The target is QsdR, a TetR-family regulatory protein from Actinomycetes: MSATPADAYAAATRTYLAGQRLDMRQLAGELGVSRNTLYRWTGGRERLIQDVAWALSDAVIADIWSRTARRRGSSRLLEALRQYVVTIVESSALQSFVRNETQTALRLLTSRGPFQDRLVDRVRSLIDEEAARGDWRPRSDTGVLAYGIVRLIEGFVYNDATLQDDPAVDDALAVIRLLLT

The starting design is a 63-residue minibinder: DDDDLREIDAFIDQYPDDKKANVPDFSDDGDFGEDGANLAIASALANDPEIRSLFRKILMTFR

A model of the two together, with the target as the first chain:
Amino acid sequence: MSATPADAYAAATRTYLAGQRLDMRQLAGELGVSRNTLYRWTGGRERLIQDVAWALSDAVIADIWSRTARRRGSSRLLEALRQYVVTIVESSALQSFVRNETQTALRLLTSRGPFQDRLVDRVRSLIDEEAARGDWRPRSDTGVLAYGIVRLIEGFVYNDATLQDDPAVDDALAVIRLLLT
Amino acid sequence: DDDDLREIDAFIDQYPDDKKANVPDFSDDGDFGEDGANLAIASALANDPEIRSLFRKILMTFR
């Protein structure tokens, strides 16, 4: 059977999760397609990495959100964001990407662009969902809060190249708590 | 491991059942799009044991 665009995303996901550098020539060879076909399917290496990184982040967020449903209001949001931050800073796949391709990782994950926009929208959706439950409401515009939270996470996670500094994570969460209470 | 499967199920449940069954063939159409990419990766997480195993390591970091 011929390879499909879905096969390209599956293979890229495997490569990223294994902490390996994504090589588009090697990927095209493994799929039995030309590099031009792979580029047409994915939009290129950086867009493919962005899409994989986002899908995995979205999956992590969905898992965390499902597991925190017994909490309410700012307590749920804070616990979910805490678990998200801990999960991403301890991810060996993300550590490998940031360590091995630092400038690319910062550009794709922390600059204005598709990844940041999607993360802001996802965080905003969590805030809106929790406010709709009626026990808590945000003190300001949910878009502004979501953007601020994402920028704080970026600053504390990626500004410290170790991704292992527990005090930096706690400081980020302390500021986020003030924003949400 | 049932807890690991629940974690993947929560992600997959974000997508309507009819979309999960009908991942488009994009070989002819060009741009796969953001939603297409997410659906393809969700399908890989659901259906590829190696990918699920690798992703489970990330989910277990916190637990």

The site is mostly helical. The binder's helix 2 lies against target Y9, V52 and A55, while helix 3 runs from target R14 and L17 past V60 toward E90. Helix 1 and the loops add further contacts, and acidic binder residues pair with target R14, R47 and R118.

All structures here are computed, and every statement about binding is a prediction from the modeled interface, not a measurement. Each mutant is compared with the parent sequence, meaning the best design so far. Residues are the binder's unless marked as the target's.

## E34D/I58L

What does E34D/I58L do in helices 2 and 3?

Prediction: The edits are tolerated, and the parent sequence stays. The shorter D34 keeps the salt bridge to target R118 and adds one to target R47. L58 rests on target T87, which I58 only grazed, while F55 loses target L17. These exchanges bring no net gain.

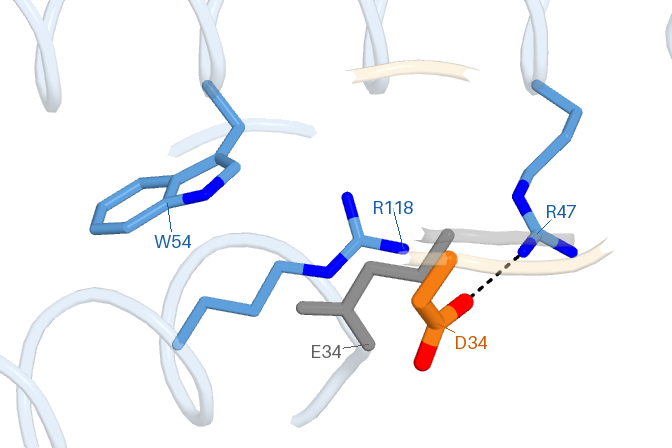
E34D near target R47, W54 and R118, with the old side chain gray, the new one orange and target residues blue. Throughout, dashed lines are the polar contacts of just the one model drawn; the text follows the consensus of the predictions, so the two can differ.

## D48Q/R63F

How does D48Q/R63F, which removes two loop charges, fare?

Prediction: It ranks worse and is set aside. D48 formed a salt bridge with target R14, and R63 with target D63. Neutral side chains can form neither, a plausible cost, but the mutant has no reliable modeled placement, so its contacts are unknown.

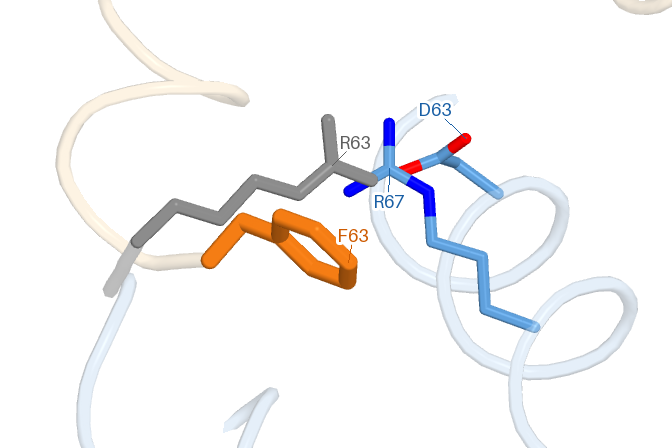
R63F with target D63 and R67.

## F32L/I41M

What follows from F32L/I41M, in a loop and helix 2?

Prediction: Binding is predicted to weaken, so the parent sequence remains. F32 lay against target P5 and Y9, and I41 against target Y9, V52 and A55. Flexible methionine may fill that patch less well than branched isoleucine, but the complex is too uncertain to separate the edits.

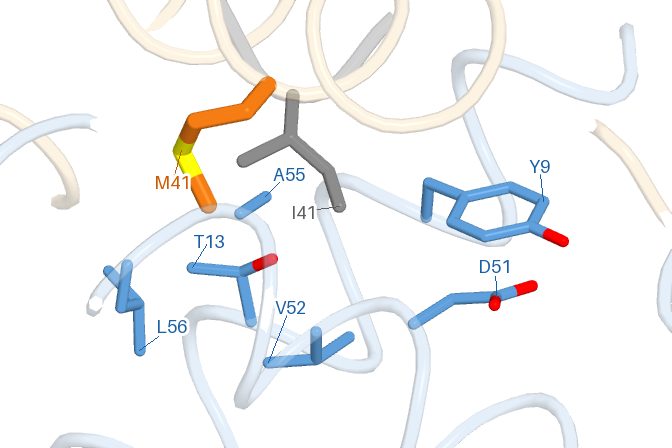
I41M among target Y9, V52, A55 and L56.

## F32M/I41P

And F32M/I41P, at the same positions?

Prediction: This pair is predicted to be damaging and is dropped. Both residues around target Y9 change again, and no dependable arrangement emerges. Proline lacks the backbone NH that a helix uses for hydrogen bonding, so P41 may distort helix 2, though M32 could also contribute.

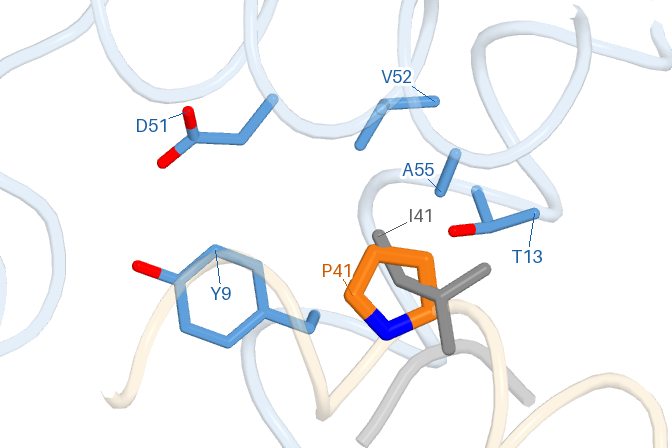
I41P beside target Y9, V52 and A55.

## E34P/F62L

What happens with E34P/F62L, in helix 2 and the binder's tail?

Prediction: Predicted affinity holds about level, and neither edit is kept. P34 still touches target R118 without the salt bridge, suggesting that this charge pair is dispensable. L62 keeps target Q83 and trades the phenylalanine's contacts with target R82 and V86 for target I64 and T87.

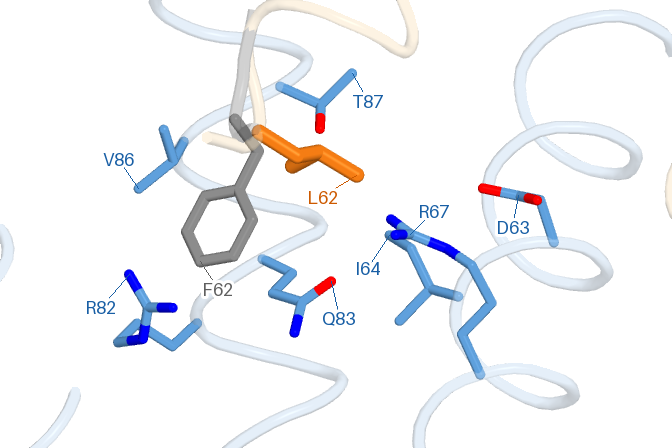
F62L near target I64, R82, Q83, V86 and T87.

## F11V/L59R

How does F11V/L59R, in helices 1 and 3, compare?

Prediction: It ranks about the same, leaving the parent sequence in place. The smaller V11 keeps target A59 but loses target D58. R59 still lies on target V60, though it gives up target D63 and brings positive charge near target R67. Gains elsewhere, including a hydrogen bond from N38 to target D58, may compensate.

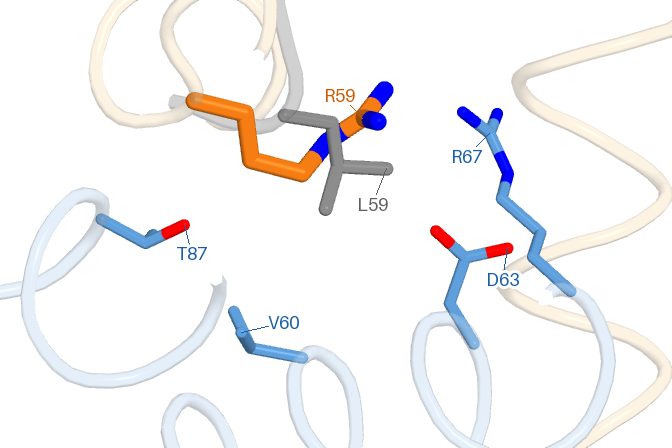
L59R with target V60, D63 and R67.

## E34T/A37D

What is the effect of E34T/A37D, both in helix 2?

Prediction: The pair is expected to reduce affinity and is not kept. A37 sat against target Y9 and D51, so aspartate would put a larger, negative group beside another acid. Since E34P was tolerated, this seems a likelier cause than losing the bridge to target R118, although the mutant cannot be placed with confidence.

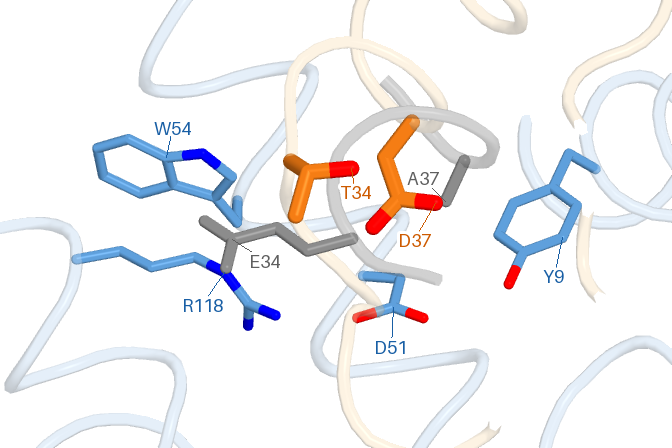
A37D and E34T with target Y9, D51, W54 and R118.

## F26L/D28K

What does F26L/D28K do in the loop before helix 2?

Prediction: Predicted affinity rises sharply, and this mutant becomes the parent sequence. L26 meets target A6, whereas F26 met target P5. K28 only brushes target P5, and D28 had no consistent partner.

Farther away, F11 gains target A62 and D63, Y15 hydrogen-bonds to target D58, and F55 loses target L17. The altered loop may let helix 1 settle more favorably, but neither edit can be credited alone.

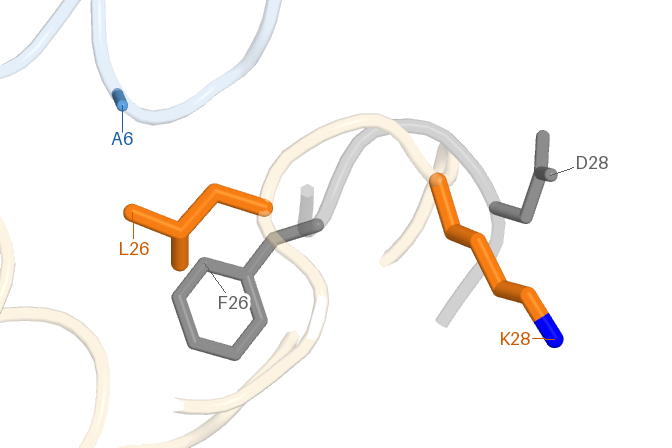
F26L and D28K near target A6, with the old binder laid onto the new pose.

## S27P/I51V

How does S27P/I51V, in that loop and helix 3, fare?

Prediction: It ranks far better, and both edits are carried forward. Neither serine nor proline at 27 makes a lasting target contact, though proline may stiffen the loop. The smaller V51 keeps target T13 and R14 but releases target A10.

Y15 gains a hydrogen bond to the backbone of target A59, and N38 one to target D58, while A40, L45 and F55 lose some packing. The contacts alone do not explain so large a gain.

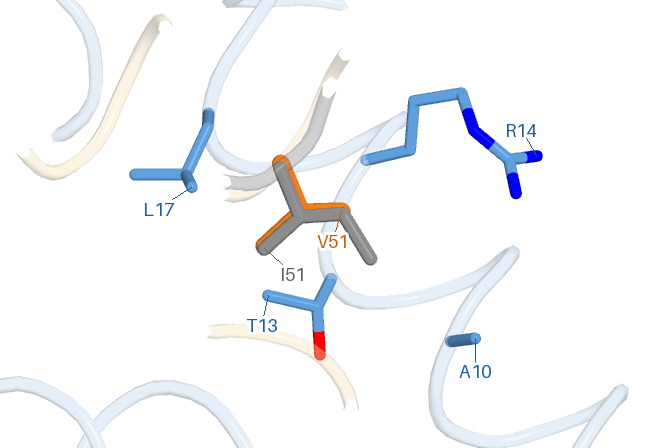
I51V beside target A10, T13, R14 and L17.

## I58D/F62L

What comes of I58D/F62L, toward the binder's C-terminus?

Prediction: Little change in affinity is expected, so the parent sequence stands. I58 only skimmed target L17, V60 and T87, and D58 only skims target L17; such marginal contact may be why a charge is tolerated. L62 holds target Q83 and V86, exchanging target R82 for I64. Y15 loses its hydrogen bond to target D58.

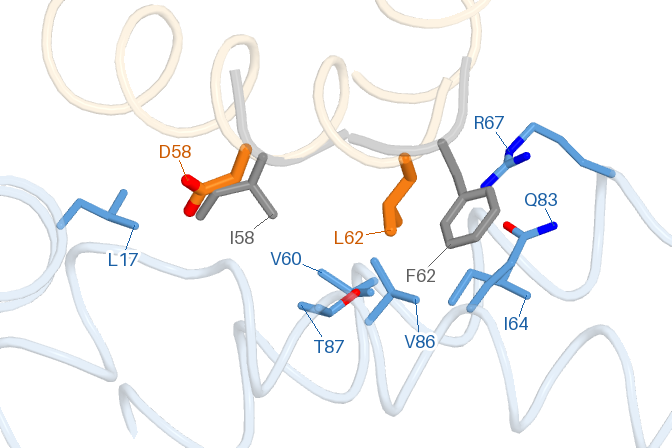
F62L and I58D with target L17, V60, I64, Q83 and V86.

## I41L/L59E

How does I41L/L59E, in helices 2 and 3, compare?

Prediction: It is predicted to weaken binding greatly and is discarded. I41 fitted among target Y9, T13, D51, V52 and A55, where leucine's different branching may not suit. L59 lay on target V60 and D63, so glutamate could be repelled by that aspartate. With no trustworthy model of the complex, either or both may be responsible.

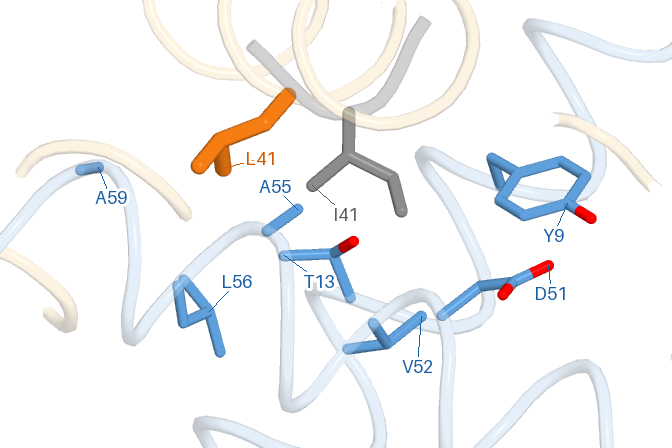
I41L among target Y9, T13, D51, V52 and A55.

## F32L/T61I

What does F32L/T61I do in the loop and helix 3?

Prediction: The pair is predicted to be advantageous and gives the new parent sequence. L32 retains target P5 and Y9, so an aromatic ring appears unnecessary. The more hydrophobic I61 settles against target T87 and E90, which T61 only grazed, possibly securing the helix end. A40 regains target A6 and F55 regains target V60, while Y15 loses its bond to target D58.

This also points to methionine as the problem in F32L/I41M, although that mutant had a different parent sequence.

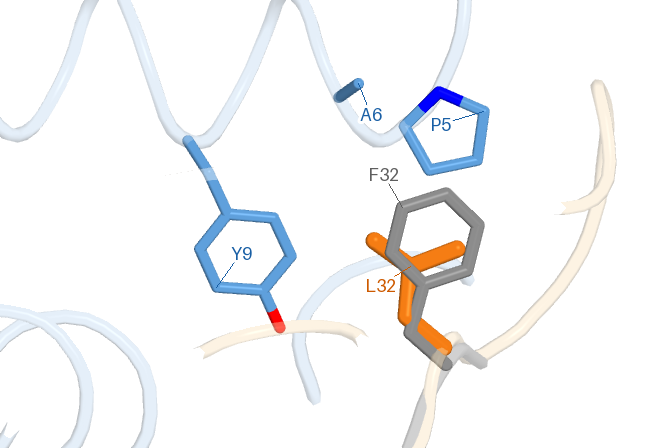
F32L against target P5, A6 and Y9.

## I41V/I58V

What happens when I41V/I58V shortens two isoleucines?

Prediction: Both are tolerated, without displacing the parent sequence. V41 keeps target Y9, V52 and A55 while losing target T13 and D51, and V58 stays marginal. Valine shares isoleucine's branch next to the backbone, which may be why it fits at 41 when mutants carrying methionine, proline or leucine ranked worse.

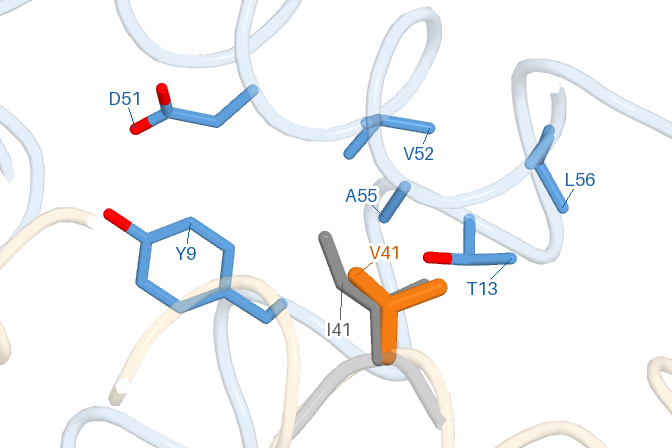
I41V among target Y9, T13, D51, V52 and A55.

## V51A/R63M

What is the effect of V51A/R63M, in helix 3 and the tail?

Prediction: Predicted affinity falls, and the edits are dropped. A51 hardly reaches target T13 and R14, where valine packed, so it may be too small. M63 still lies against target R67 and removes the nearby like charge, but forfeits the salt bridge to target D63. D48 gains packing on target R14, and F55 loses target V60. Either edit could account for the decline.

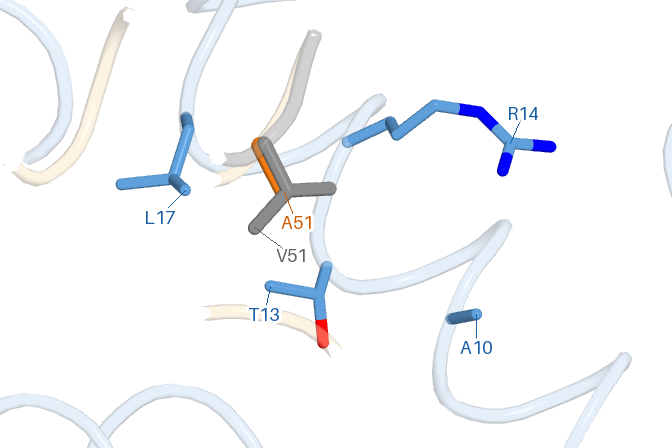
V51A near target A10, T13, R14 and L17.

## E34P/N38Q

How does E34P/N38Q, both in helix 2, fare?

Prediction: It ranks about level, and the parent sequence is retained. P34 loses the salt bridge and most contact with target R118. The longer Q38 preserves the hydrogen bond to target D58 but leaves target A55. New contacts, including Y15 with target D58 and L45 with target L56, may offset these losses.

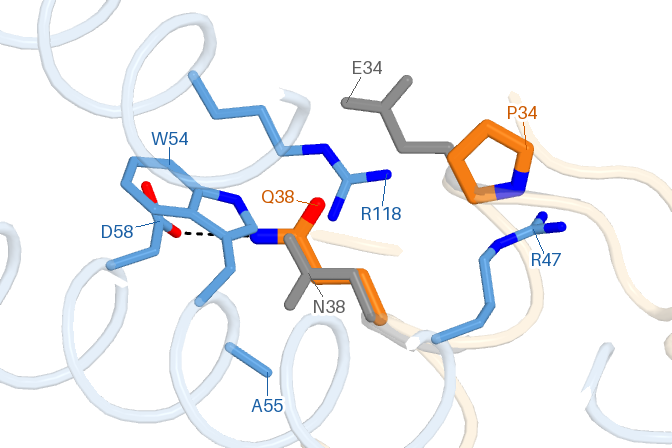
N38Q and E34P with target A55, D58 and R118.

## What the predictions favor

The best design carries F26L/S27P/D28K/F32L/I51V/T61I and ranks far better than the start, with a confidently modeled interface: DDDDLREIDAFIDQYPDDKKANVPDLPKDGDLGEDGANLAIASALANDPEVRSLFRKILMIFR

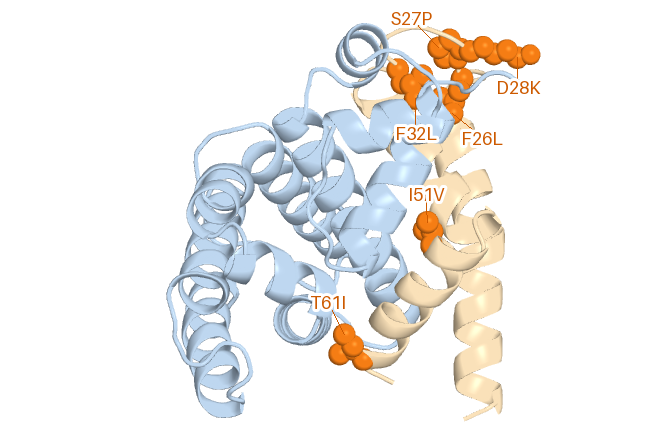
The whole final complex, with the target pale blue, the binder pale orange and the side chains that differ from the start as orange spheres.

The predictions favor a closely fitted hydrophobic center around target Y9: leucine suffices at 32, small alanines sit at 37 and 40, and isoleucine or valine suits 41. Along helix 3, the best design places valine at 51 against target T13 and R14, L54 on target L17, F55 and L59 on target V60, and isoleucine at 61 against target T87 and E90. The largest predicted gains come with L26, P27 and K28 in the loop, alongside V51, though the individual contributions are unresolved.

Around this center, the models favor keeping D48 by target R14, R63 by target D63, and an amide at 38 to hydrogen-bond with target D58. Positions 34 and 58 are more permissive, and 62 accepts leucine or phenylalanine.

The choices to avoid, each seen only alongside another edit, are acids at 37 or 59 near target aspartates, methionine, leucine or proline at 41, alanine at 51, and loss of the charges at 48 and 63.